A tryptophan lay amid the strands of this binding site, with other aromatic rings nearby and lysines and arginines around them. It belonged to the target, a bacterial YwqK family antitoxin from a toxin-antitoxin system.

The target sequence, possibly a single domain: MTAKATRAKPHIQYHKDGSVWAKGQTTGDVPTGYWEWFRKDGTRLRSGFFEDGKQVGEWTTYDRKGRVYKVTKMSPGTV

The starting binder, a 121-residue nanobody: QVQLVESGGGLVQAGGSLRLSCAASGFTAGINFMGWYRQAPGKQRELVAAIDMFGDTKYADFVKGRFTISRGNAKNTVYLQMNSLSVEDTAVYYCATGGDSPRDLDTADYWGQGTQVTVSS

Here is the predicted structure of the unmutated complex.
């Protein structure tokens, strides 16, 4: 099987109740680009970026009212 | 298919140590956090320790520095080093993920089968 693994595809992972747990995109089953994580009530829990499966840049954690709770900057020591 | 498998439980004398392991599989993106929880007979299940995808840790007050949670080099593997064990630590220990936060047990999606820790005096 060839070729189709090189294009980024939308990907959604679900909580057991069927609500969205995480969504973003993958290339060859490797997460890439912008990803969002959700609580079961649909509020956003976390967002951030992957590059070739590695967390990069700023990652944001949100409270249940949608306010920024915490920002984590990915450092060289976490690669 | 998401699966969590605990190991490392057993019988130990008070003052002793055990190391628990939790291996998670079936995730495409990383796990936001992994938590260790315990339940003794007749008691409610309670948080022991949690570690998030950035390495930040939380511990229950009763841990008092005796336990250490860490991530392994293998993807989605988490350890709980338990030192200075006492009879009060006797419980089934579970790992879990998928919840909204480590302290909100009602929202956790995926639980392991549990591993028994028994501390004899």
């Amino acid at each position: 099987m060839t070729a189709k693994a090189t294009r980024a595809k939308p990907h959604i992972q679900y909580h057991k109740d069927g609500s969205v747990w995480a969504k973003g995109q993958t290339t060859g089953d490797v997460p890439t680009g912008y990803w969002e994580w959700f609580r079961k009530d649909g509020t956003r829990l976390r967002s951030g970026f992957f590059e070739d499966g590695k967390q990069v840049g700023e990652w944001t954690t949100y409270d249940r009212k949608g306010r920024v709770y915490k920002v984590t900057k990915m450092s060289p020591g976490t690669v | 298919q998401v699966q969590l498998v605990e190991s490392g439980g057993g019988l130990v004398q008070a003052g002793g140590s055990l190391r628990l392991s939790c291996a998670a599989s079936g995730f495409t993106a990383g796990i936001n956090f992994m938590g260790w929880y315990r339940q003794a007979p007749g008691k409610q299940r309670e948080l022991v320790a949690a570690i998030d995808m950035f390495g930040d840790t939380k511990y229950a007050d009763f841990v008092k520095g005796r336990f250490t949670i860490s991530r392994g080099n293998a993807k989605n593997t988490v350890y709980l080093q338990m030192n200075s064990l006492s009879v009060e630590d006797t419980a089934v220990y579970y790992c879990a993920t998928g919840g909204d936060s480590p302290r909100d047990l009602d929202t956790a999606d995926y639980w392991g089968q549990g591993t028994q820790v028994t501390v004899s005096s």

All structures and outcomes here were computed, not measured, and real binding may differ. Numbering runs sequentially along each chain and follows no antibody scheme.

At the start, the binder's CDR1 loop rested on the target's Trp21, Trp35, Trp37 and Phe50. CDR2 covered target Arg46 and Trp59, while CDR3 made polar contacts with target His15, Lys16 and Lys40. Each trial mutated the best binder so far, called the template.

In trial 1, F54G+T107V+D109Y was predicted to fall far short of the starting template. Binder Phe54 had lain against the target's Arg46, Trp59, Thr72 and Met74, while binder Thr107 and Asp109 had held target Lys40 by a backbone hydrogen bond and a salt bridge, respectively. The variant could not be placed reliably, so its contacts were unknown, but losing both a ring and a charge plausibly did the damage.

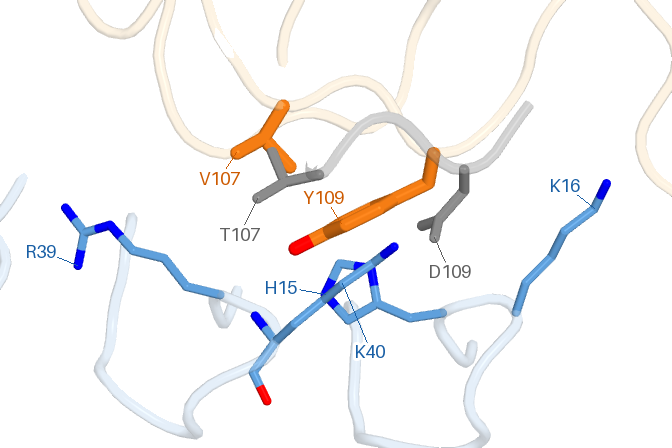
D109Y and T107V laid onto the earlier pose, with old side chains gray, new ones orange, and target His15, Lys16, Arg39 and Lys40 blue. Throughout, dashed lines are the polar contacts of just the one model drawn; only those that persist from model to model count as bonds in the text.

With G30L+D109E, in trial 2, the binder appeared in the model to bind more tightly. Binder Gly30 had only grazed target Trp37, whereas Leu30 made a backbone hydrogen bond to it and packed against target Phe50 and Gln55. The longer Glu109 preserved the binder's links to target His15, Lys16 and Lys40. Added nonpolar surface or the acid's extra reach may have helped, and both mutations were carried forward.

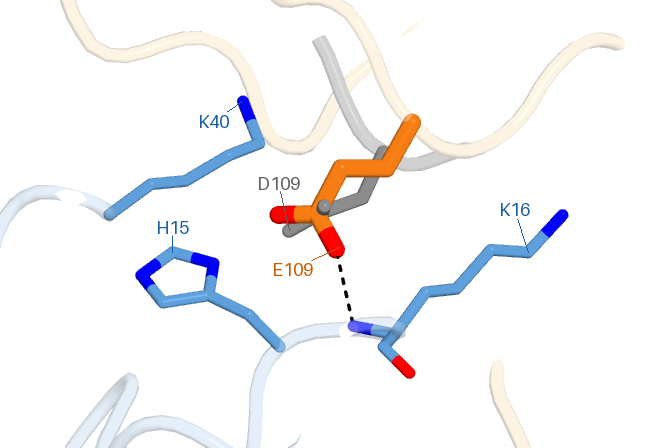
D109E beside the target's His15, Lys16 and Lys40.

The T28Q+F54Y+T107Q variant of trial 3 was predicted to be a much weaker binder than the template. Binder residue 28 traded its hydrogen bond with target His11 for one with Gln13, and residue 107 lost its backbone bond to target Lys40. Binder Tyr54 bonded to target Thr61 but left Arg46. The pose shifted, and the new polar contacts apparently did not repay the old ones.

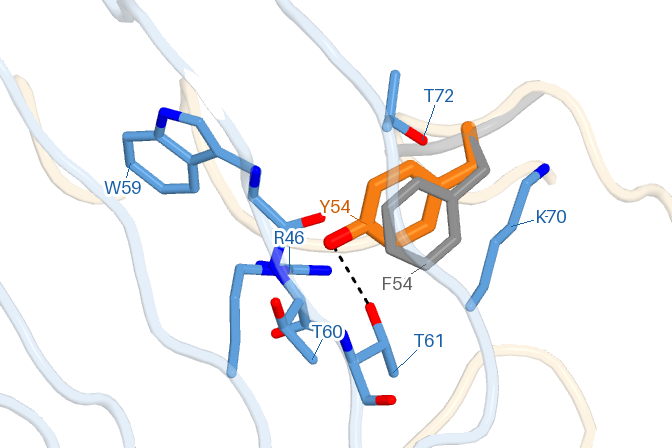
F54Y among target Arg46, Trp59, Thr61 and Lys70, with the old binder laid onto the new pose.

The binding prediction for T107Q+E109T+Y110Q, in trial 4, was a large loss. Binder Glu109 had paired with target Lys40, and binder Tyr110 had leaned on target Lys16 and Trp21. Neither replacement found a lasting partner, and the binder's Gln107 only brushed the surface. CDR1 contacts changed too as the pose moved, suggesting that this end of CDR3 helped orient the whole nanobody.

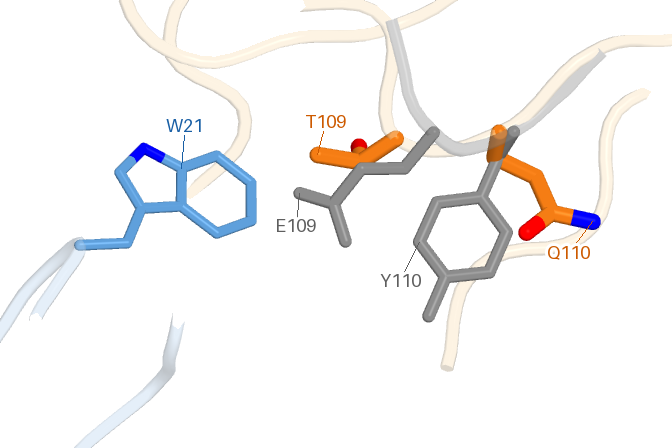
E109T and Y110Q near target Trp21, with the old binder laid onto the new pose.

Carrying I31F+N32P+F54L, the binder of trial 5 was expected to attach more firmly. Its Phe31 packed against target Trp21, which Ile31 had scarcely reached. Its Pro32 kept asparagine's contacts with target Trp37 and Leu45, and its Leu54 stayed on target Arg46 and Trp59 while giving up Thr72 and Met74. Aromatic packing and a loop stiffened by proline were plausible causes, though neither was isolated. All three mutations entered the template.

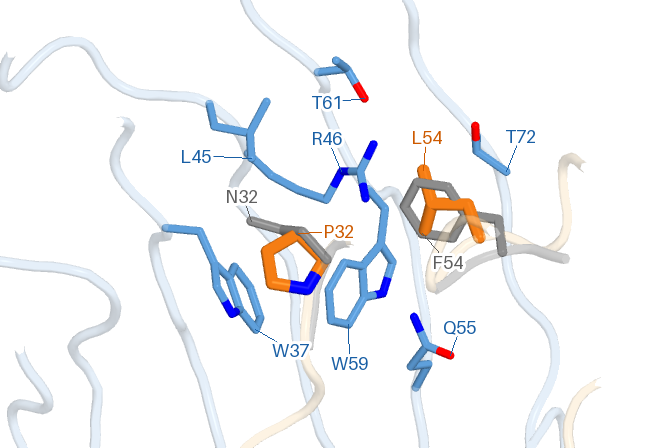
F54L and N32P with target Trp37, Leu45, Arg46 and Trp59.

In trial 6, M53L+E109D was predicted to underperform the template. Binder Leu53 touched the same target residues as methionine had, namely Trp37, Arg46, Gln55 and Trp59. Binder Asp109 kept the salt bridge to target Lys40 but no longer packed against that residue or His15. These modest differences did not reveal which mutation was responsible.

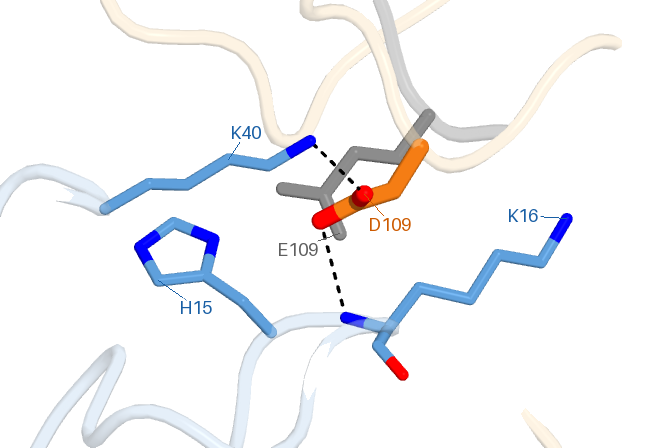
E109D next to target His15, Lys16 and Lys40.

With M53L+L105P+E109D, in trial 7, the modelled binder held the target less tightly. Binder position 105 made no stable contact as either leucine or proline. Its Leu53 again kept methionine's partners, and its Asp109 again lost some packing. The proline thus offered no evident rescue of the other two mutations.

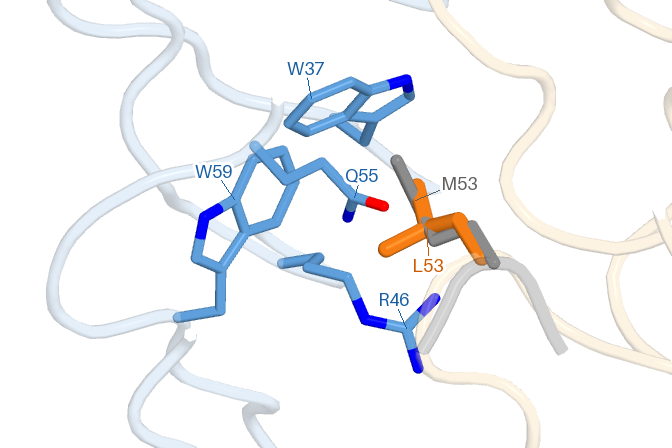
M53L among target Trp37, Arg46, Gln55 and Trp59.

The K58I+E109D variant of trial 8 was computed to be about as strong a binder as the template, which was retained. Binder position 58 stayed clear of the target, while Asp109 kept the salt bridge to target Lys40 but lost its hold on His15. Unless Ile58 compensated indirectly, either acid served at 109, which pointed toward M53L as the liability in the preceding two trials.

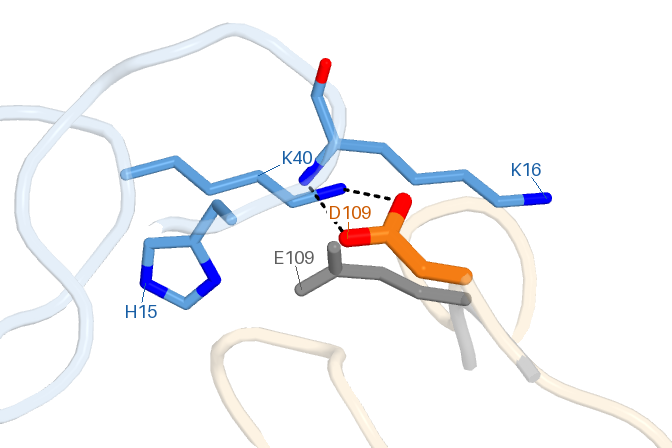
E109D with the target's His15, Lys16 and Lys40.

For D52L+M53G+L54Q, in trial 9, the prediction was a large loss of binding. The binder's Leu52 could not reproduce the salt bridge from Asp52 to target Arg46, and its Gly53 had no side chain to lay on target Trp37 and Trp59. Binder Gln54 left target Arg46 and Trp59 for Thr78. CDR2 had probably surrendered both the charge pairing and the nonpolar cover that suited an arginine beside tryptophans.

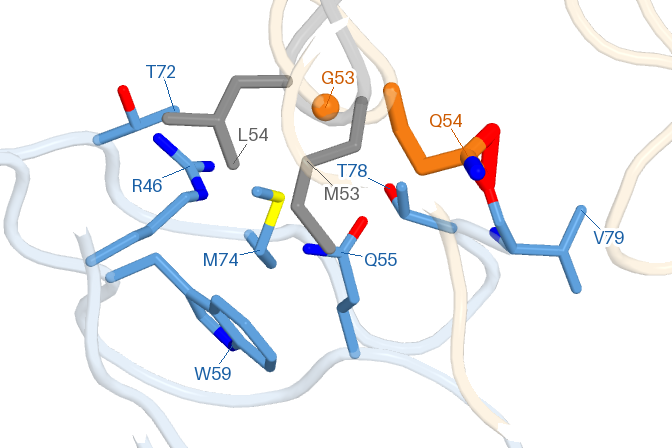
L54Q and M53G with target Arg46, Gln55, Trp59 and Thr78.

Carrying P32A+L54V+D100R, the binder of trial 10 was expected to attach far less firmly. Its Asp100 had formed salt bridges with target Lys40 and Arg64, whereas Arg100 lay against target His15 in a shifted pose. Binder Ala32 lost proline's packing, although Val54 still reached target Arg46 and Trp59. Placing a positive charge where basic residues had met an acid was a likely contributor.

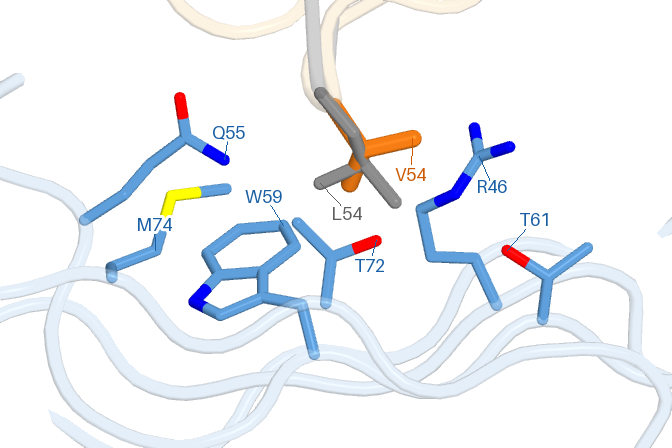
L54V among target Arg46, Trp59, Thr72 and Met74.

In trial 11, A29W+L54Q stood far below the template in predicted binding. The binder's small Ala29 had nestled against target Trp35, Trp37 and Phe50. Tryptophan, presumably too bulky to sit the same way, lay on target Thr26 and Pro31 instead. Binder Gln54 exchanged leucine's packing for contacts that included hydrogen bonds to target Arg46, Thr61 and Thr72, a reminder that new hydrogen bonds need not make a better design.

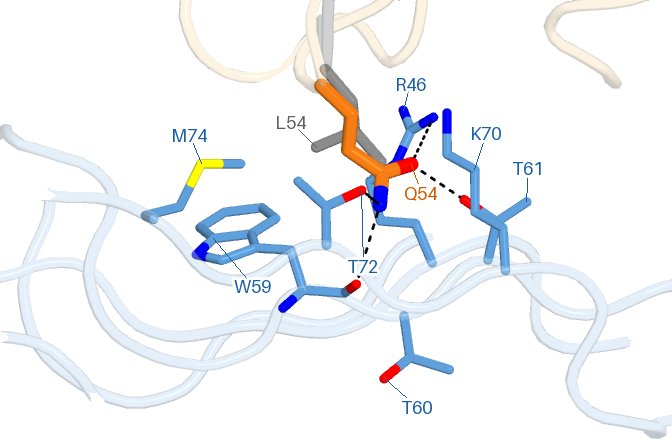
L54Q with target Arg46, Trp59, Thr61 and Thr72.

With L54F+G99S+D100S, in trial 12, the binder was predicted to bind less tightly. Its Phe54 regained target Thr72 and Met74, but Ser99, like the glycine before it, only skimmed the surface. Binder Ser100 lost the salt bridges to target Lys40 and Arg64, and the bridge from binder Asp52 to target Arg46 also disappeared. Lost charge pairing seemed to outweigh the broader packing.

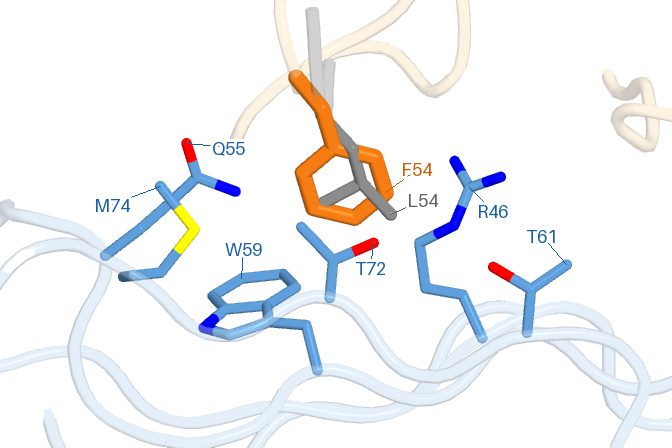
L54F beside target Arg46, Trp59, Thr72 and Met74.

Built from the template, the L30G+L54F variant of trial 13 was the weaker binder by prediction. Its Gly30 gave up leucine's packing on target Phe50 and Gln55 and the backbone bond to Trp37. Binder Phe54 again spread onto target Thr72 and Met74, while binder Asp52 again lost its salt bridge. The result fitted a useful role for Leu30 without isolating it.

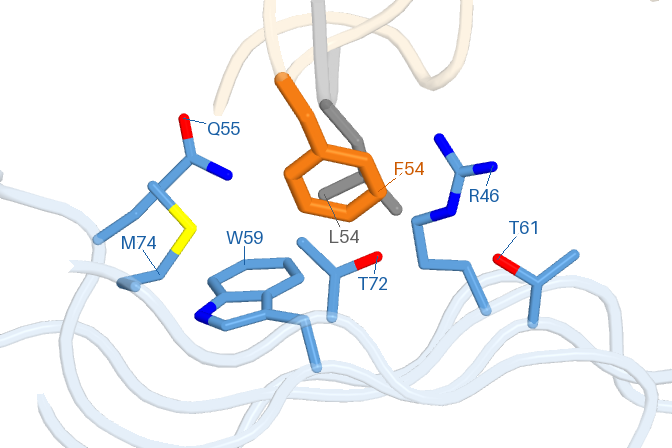
L54F with target Arg46, Gln55, Trp59 and Met74.

The computed outcome for T28V+E109V, in trial 14, was a large loss of binding. Valine resembles threonine in shape but lacks the hydroxyl, and binder position 28 lost its hydrogen bond to target His11. At binder position 109, valine removed the acid that had engaged target His15, Lys16 and Lys40. Neither valine kept a steady contact and the pose moved, as might happen when polar anchors are removed.

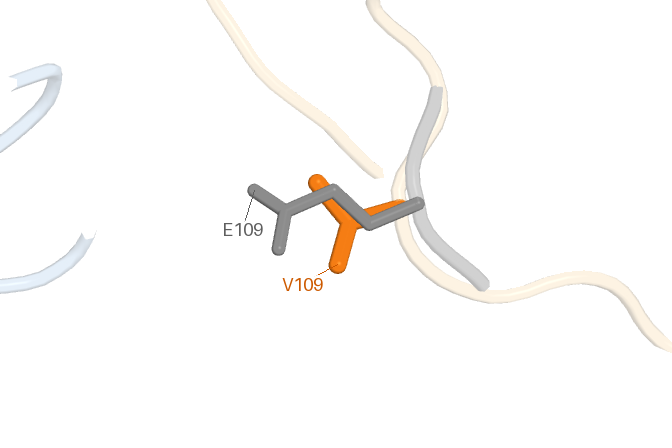
E109V with the old binder laid onto the new pose and no target residue near enough to be drawn.

Carrying M53L+L105P, the binder of trial 15 was expected to attach less firmly. Its Leu53 retained methionine's partners and position 105 remained off the interface, so the contacts did not explain the decline. However, every variant containing M53L had fared worse, now even with Glu109 intact. Perhaps the flexible, unbranched methionine fitted better against target Trp37 and Trp59.

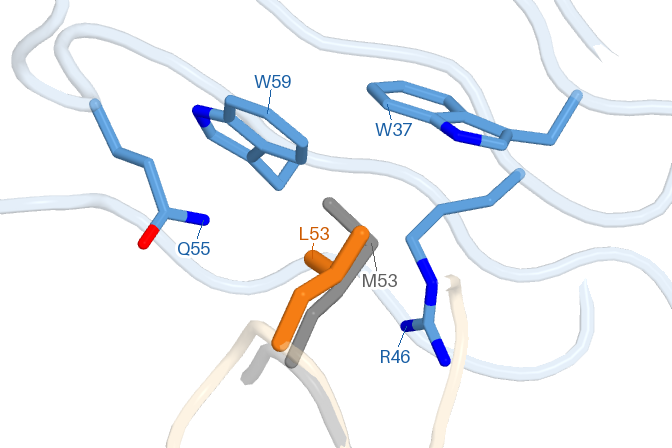
M53L beside the target's Trp37, Arg46, Gln55 and Trp59.

In trial 16, G26T+A29W+D100W was predicted to trail the template by a wide margin. Binder Thr26 lost glycine's backbone bond to target Gln13, and binder Trp29 touched target Pro31, Trp35 and Phe50 but no longer Trp37. Binder Trp100 lay on target Arg39 and Leu45 without the former salt bridges. Added bulk seemed a poor substitute for close fit and complementary charge.

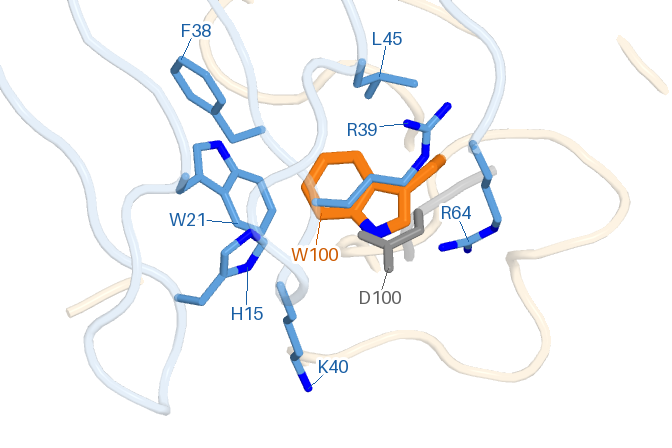
D100W among target Arg39, Lys40, Leu45 and Arg64.

The best design overall was the template from trial 5, carrying G30L+I31F+N32P+F54L+D109E. It was predicted to bind far better than the starting nanobody, and its interface was modelled with confidence.

Its sequence: QVQLVESGGGLVQAGGSLRLSCAASGFTALFPFMGWYRQAPGKQRELVAAIDMLGDTKYADFVKGRFTISRGNAKNTVYLQMNSLSVEDTAVYYCATGGDSPRDLDTAEYWGQGTQVTVSS

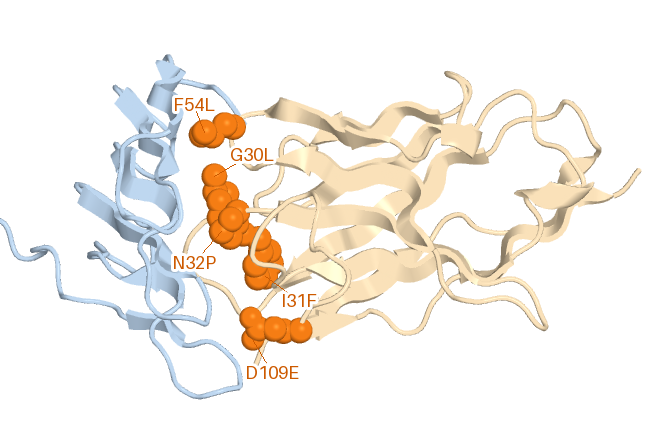
The whole final complex, with the target pale blue, the binder pale orange and the side chains changed from the start as orange spheres.

Taken together, the predictions favored a nonpolar core held by polar and acidic anchors, although grouped mutations left each position's role an inference. In the binder's CDR1, they favored Gly26 and Thr28 for hydrogen bonds to target Gln13 and His11, and a small Ala29 against target Trp35, Trp37 and Phe50. The binder's Leu30, Phe31 and Pro32 supplied nonpolar cover for target Phe50, Trp21 and Trp37, respectively. In CDR2, the preferred combination was an acid at 52 for target Arg46, with methionine at 53 and leucine at 54 over target Trp59.

In CDR3, the predictions favored aspartate at 100 for target Lys40 and Arg64, either glutamate or aspartate at 109 for target Lys16 and Lys40, and an aromatic Tyr110 beside target Trp21. They disfavored designs that neutralized or reversed these acids, put tryptophan at binder position 29, replaced the binder's Thr28 or Met53, or cut its packing side chains back to glycine.